# Design review: a minibinder against a DUF4160 domain-containing protein

The target was a DUF4160 domain-containing protein from Pseudomonadota.

Target sequence: MVTTARFDDVRVVIYSNDHRPCHVHVMNWEHEAVFHLRCPEGPPQLRINYGFTYRRLKLLCALLTEDLAYQCQQWKEIHGDFD

Starting binder sequence: SRIRFVLRELGRALARALKRDPRYRALAKEVGNTYLDIVEEYLTKNGLDDVDDPEVIDRAIAVIEAKLIERFPQMADFLRRVFAPFERLWERLR

Predicted complex (target, then binder):
Amino acid sequence: MVTTARFDDVRVVIYSNDHRPCHVHVMNWEHEAVFHLRCPEGPPQLRINYGFTYRRLKLLCALLTEDLAYQCQQWKEIHGDFD
Amino acid sequence: SRIRFVLRELGRALARALKRDPRYRALAKEVGNTYLDIVEEYLTKNGLDDVDDPEVIDRAIAVIEAKLIERFPQMADFLRRVFAPFERLWERLR
């Protein structure tokens, strides 16, 4: 697994053996969510939520949107393409 | 994968137990973040991102528990109780 970013109280993770479509796991000590990045254009789209509030998910989505180019680059370096 | 599901459920159980215990509530974030760091390191070093084999999962849980107790030895009995439901095969070998 590769931690691609740390912001707020979360880490953003790409698993090296996950399959398409391009996505990230966002987790802290309490909660996890999975976002499809929708590389290269976005916007990121929530797929699964384990415990984050709606308000936190909107913030996390905004942060991922800001970092989208980097996250898509990291996915492509690990898995070769987006889909 | 089963390993990621089990470790997520274990982490959630740990977080709940820490928040409910007045002795450890103030340390909950630190202990929980250390759990995630240990999990990340173990899965990365051993290439275990996507594993369904129960023997592999049981071994991972045992190593993670030992590393967490090593970091927080004052909480050893508490941590053993939190981990016990997730280590049934390992428990039978004691």

All structures, gains, losses and neutral effects described here were computed rather than measured.

## 1. A15R

Binder A15, in helix 1, rested against target W29 and E30. A15R appeared detrimental to predicted binding, so the starting design remained the baseline. The arginine kept both contacts, and binder N33 also reached W29. No salt bridge formed with E30, so the added bulk probably brought little in return.

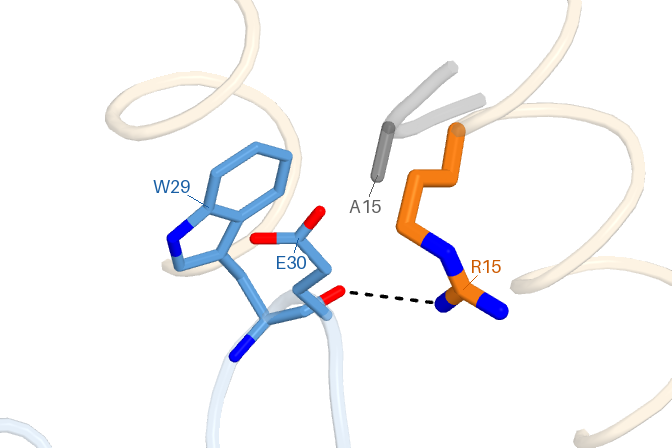
A15R beside target W29 and E30, with the old side chain gray, the new one orange and target residues blue. In every panel, a dashed line is a polar contact in that particular model; a bond that most other predictions lack is treated as absent in the text.

## 2. A28D/L36M

In helix 2, binder A28 touched target W29, while binder L36 lay against target R11, N28 and W29. Carrying A28D/L36M, the binder was predicted to attach more firmly, and it became the baseline.

D28 stayed against W29, and the flexible methionine added target M27. Binder R12, L14 and N33 gained contacts with target E30, W29 and R11, respectively, while binder K19 and K29 left W29. This variant alone could not show which substitution helped.

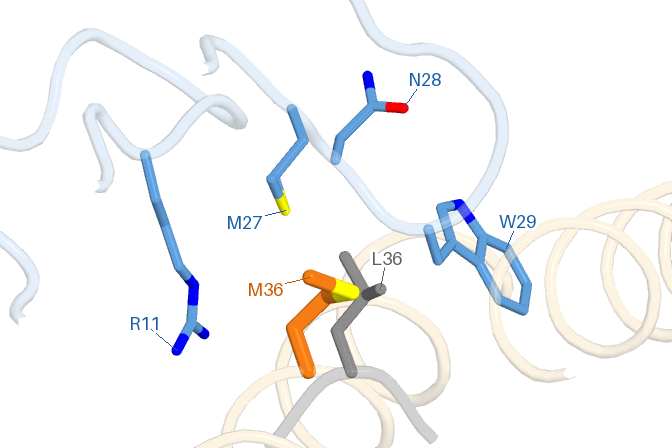
L36M among target R11, M27, N28 and W29.

## 3. D28L/E40D

Binder D28 contacted target W29. Further along helix 2, E40 touched target M1, hydrogen-bonded to T3 and formed salt bridges with R6 and R11. Weaker binding was computed for D28L/E40D, and the pair was dropped. L28 still met W29, but D40 lost the bridge to R6. Aspartate's shorter reach may have been responsible, though L28 could also have contributed.

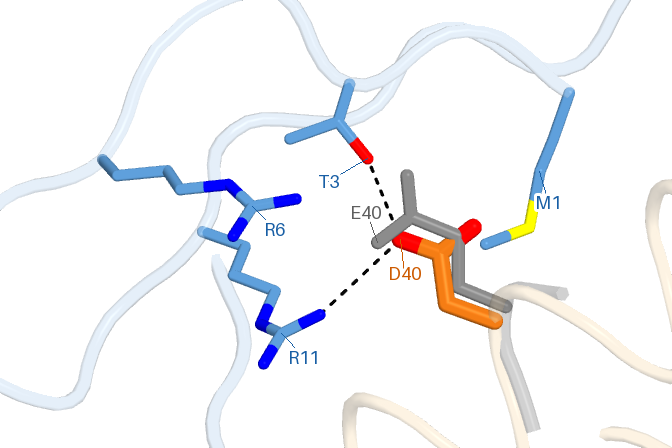
E40D with target M1, T3, R6 and R11.

## 4. A15E

The methyl group of binder A15 sat against target W29 and E30. A15E appeared severely detrimental to predicted binding and was discarded. The variant could not be placed reliably on the target. Since arginine had also fared worse, space was probably limited here, and repulsion from E30 may have added to the penalty.

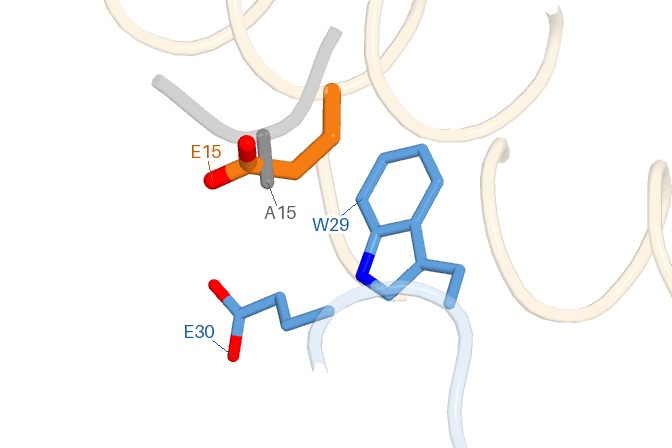
A15E near target W29 and E30.

## 5. V31L

Binder V31, in helix 2, leaned on target W29. With V31L, the binder was expected to hold more firmly, and the substitution joined the baseline. Leucine kept the same partner, and its longer hydrophobic side chain plausibly fitted the indole ring better.

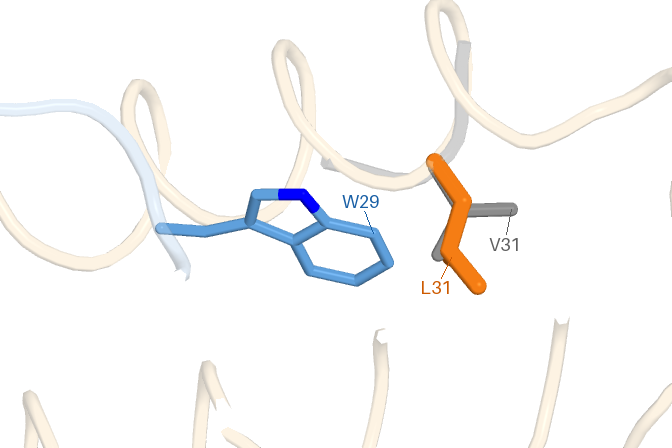
V31L next to target W29.

## 6. G32Y/D50T

Binder G32, in helix 2, grazed target W29, and binder loop residue D50 grazed target N17. Computed binding was far weaker for G32Y/D50T, leaving the baseline unchanged.

Y32 met target N28 and W29 and hydrogen-bonded to the M27 backbone, while T50 settled against N17. However, binder R8 shifted from target Y50 toward M27, N28 and H31. Binder R12 lost its backbone hydrogen bond with W29, and binder M36 lost M27. The tyrosine may have wedged the interface out of position, although its effect was not isolated.

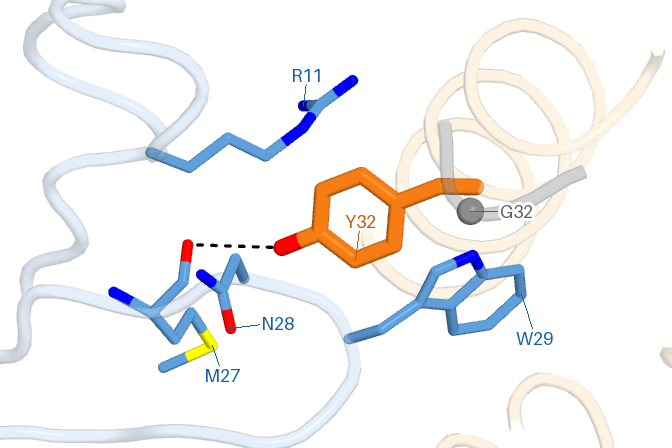
G32Y among target R11, M27, N28 and W29.

## 7. G11F/K19Y

In helix 1, binder G11 lightly brushed target W29 and E30, and binder K19 formed a salt bridge with E30. G11F/K19Y appeared highly damaging to predicted binding and was not kept. No dependable bound arrangement emerged. Tyrosine could not replace lysine's charge, and phenylalanine may have crowded W29, so either could have been at fault.

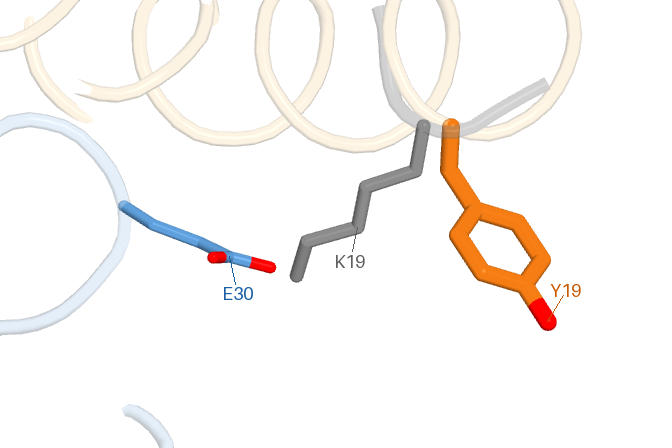
K19Y near target E30, with the variant laid onto the earlier design's pose.

## 8. L18V

Binder L18, in helix 1, lay against target W29. Carrying L18V, the binder was predicted to attach more firmly, making this the new baseline. Valine retained the contact. A smaller hydrophobic side chain may have let the ring sit more comfortably, but the contacts alone did not explain the gain.

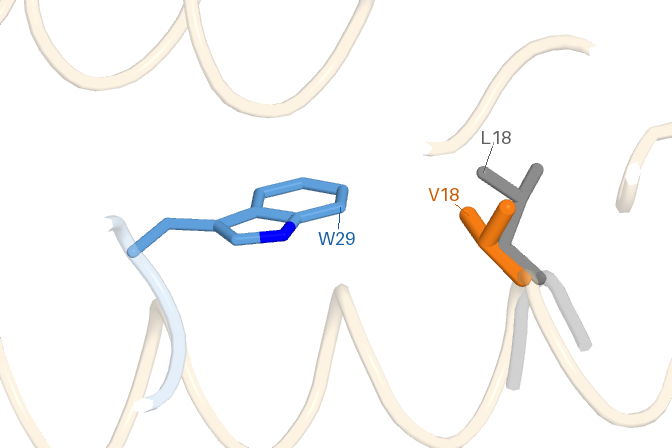
L18V beside target W29.

## 9. K29G

Binder K29, in helix 2, lay against target D8 and formed a salt bridge with it. Essentially unaltered binding was computed for K29G, and the baseline kept lysine. Glycine made no lasting target contact, and binder R8 lost its packing against target E32. The bridge to D8 was probably worth little, as is common for ion pairs exposed to water.

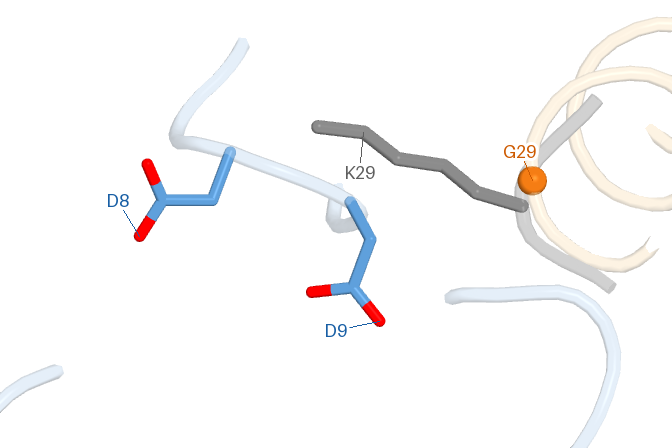
K29G with target D8 and D9.

## 10. V18F/D37M

Binder V18 touched target W29, and binder D37, in helix 2, formed salt bridges with target R6 and R11. V18F/D37M appeared strongly detrimental to modelled binding and was rejected. F18 still met W29 and binder L43 gained target M1, but M37 only skimmed R11. Lost charge pairing was a likely cause, possibly compounded by bulk at position 18.

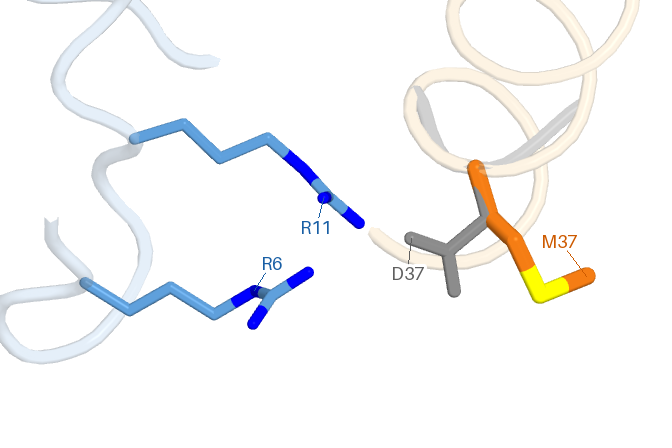
D37M near target R6 and R11.

## 11. G47N/L79W

Neither binder G47, in a loop, nor L79, in helix 4, touched the target consistently. With G47N/L79W, the binder was expected to attach more firmly, and both entered the baseline.

The new residues also lacked steady target contacts. Elsewhere, binder D28 gained a hydrogen bond to target W29, and binder K29 reached target D9. An indirect adjustment of the binder's fold was possible, but the contacts did not establish a cause.

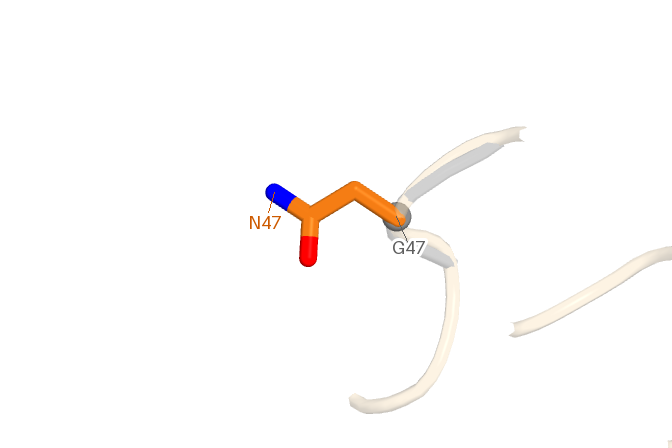
G47N, with no target residue close enough to be drawn.

## 12. E40R/L43F

Binder E40 touched target M1, hydrogen-bonded to T3 and paired with R11. One helical turn later, binder L43 just reached M1. Computed binding was weaker for E40R/L43F, and the baseline stood.

F43 rested on M1, but R40 made only glancing contacts. Hydrogen bonds from binder N33 to target R11 and from binder T44 to the M1 backbone disappeared. Reversing the charge beside the target's arginines probably outweighed any added packing.

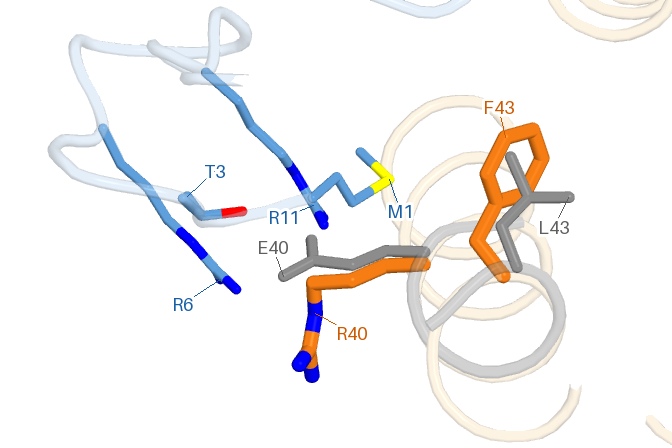
E40R/L43F with target M1, T3, R6 and R11.

## 13. V18D/L43E

Binder V18 sat against target W29, while binder L43 made marginal contact with target M1. V18D/L43E appeared detrimental to predicted binding and was set aside.

The aspartate remained against W29, and E43 touched M1 and hydrogen-bonded to its backbone. Binder D49 gained contacts with target S16 and N17, but binder D28, N33 and T44 lost hydrogen bonds to the target. Those losses, or the cost of partly burying a charge beside the indole, could explain the result.

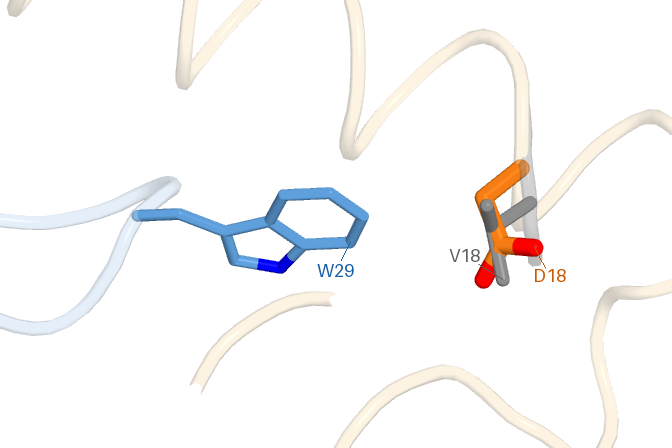
V18D beside target W29.

## 14. R4Y

Binder R4, in helix 1, lay on target Y15 and formed a salt bridge with target D18. Carrying R4Y, the binder was predicted to attach less firmly, so arginine stayed.

Tyrosine touched target M1 and Y15 but gave up the bridge. Binder R8 moved from target E32 and Y50 toward M27, N28 and H31, and binder N33 lost a hydrogen bond to target R11. The charge pair probably helped anchor this end of the helix.

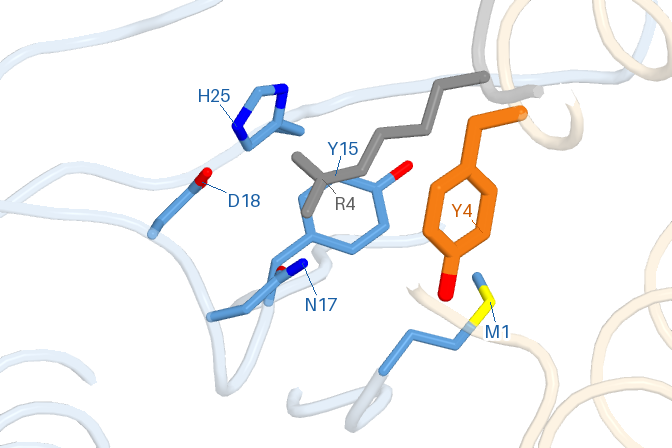
R4Y among target M1, Y15, N17, D18 and H25.

## 15. M36L

Binder M36 contacted target R11, M27, N28 and W29, and M36L restored the starting residue. Computed binding was about the same, and the baseline kept methionine. Leucine now reached the same partners, suggesting that either hydrophobic residue sufficed. This pointed toward A28D as the source of the gain in variant 2, although the surrounding sequence had since changed.

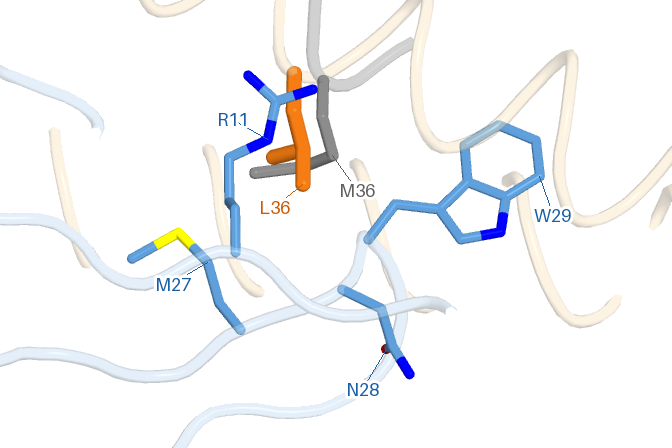
M36L with target R11, M27, N28 and W29.

## 16. D28L/N33S

In helix 2, binder D28 hydrogen-bonded to target W29, and binder N33 to target R6 and R11. D28L/N33S appeared unfavorable for predicted binding and was not adopted.

L28 touched W29 without a hydrogen bond, and S33 kept only the backbone bond to R11. Binder R12 gained target E30, but binder V18 and L31 left W29, and binder R8 lost packing against target E32. Removing the polar contacts probably loosened the fit, though neither substitution was tested alone.

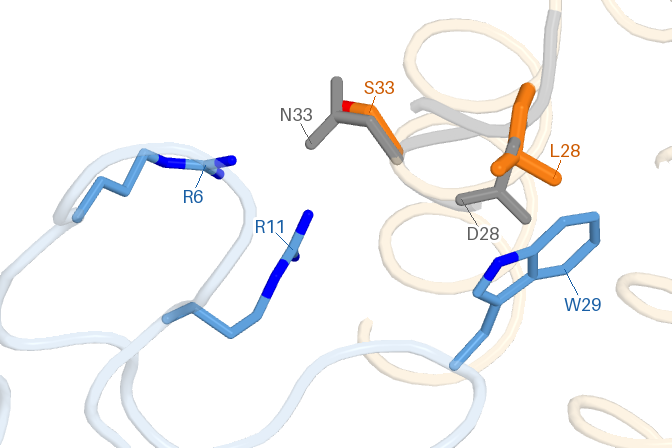
D28L/N33S with target R6, R11 and W29.

## The final design and what the target wanted

The best design carried L18V/A28D/V31L/L36M/G47N/L79W. It was predicted to bind far better than the start, with a confidently modelled interface.

Final binder sequence: SRIRFVLRELGRALARAVKRDPRYRALDKELGNTYMDIVEEYLTKNNLDDVDDPEVIDRAIAVIEAKLIERFPQMADFWRRVFAPFERLWERLR

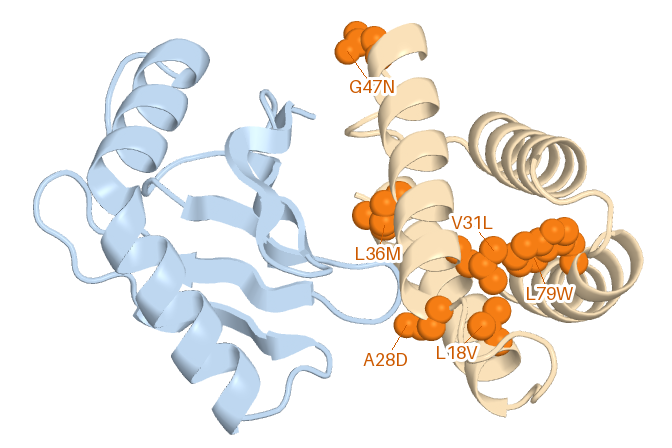
The whole final complex, with the target pale blue, the binder pale orange and side chains that differ from the start as orange spheres.

The predictions favored a close fit around target W29, made by binder L14, A15, V18, L31, Y35 and M36, with D28 supplying a hydrogen bond. They preferred alanine at 15, valine at 18 and leucine at 31, and accepted methionine or leucine at 36.

Beyond that, they favored complementary polar side chains: binder N33 and acidic D37 and E40 facing the target's R6 and R11 patch, and basic binder R4, R8 and K19 facing target D18, E32 and E30, respectively. Binder K29 seemed dispensable, while N47 and W79 were supported only as a pair.

The predictions argued against long, charged residues at 15 and against trading R4 for tyrosine. Less certainly, because the substitutions came in pairs, they also disfavored aromatics at 11, 18 or 32, an acid at 18, and loss of the polar contacts at 19, 28, 33, 37 or 40.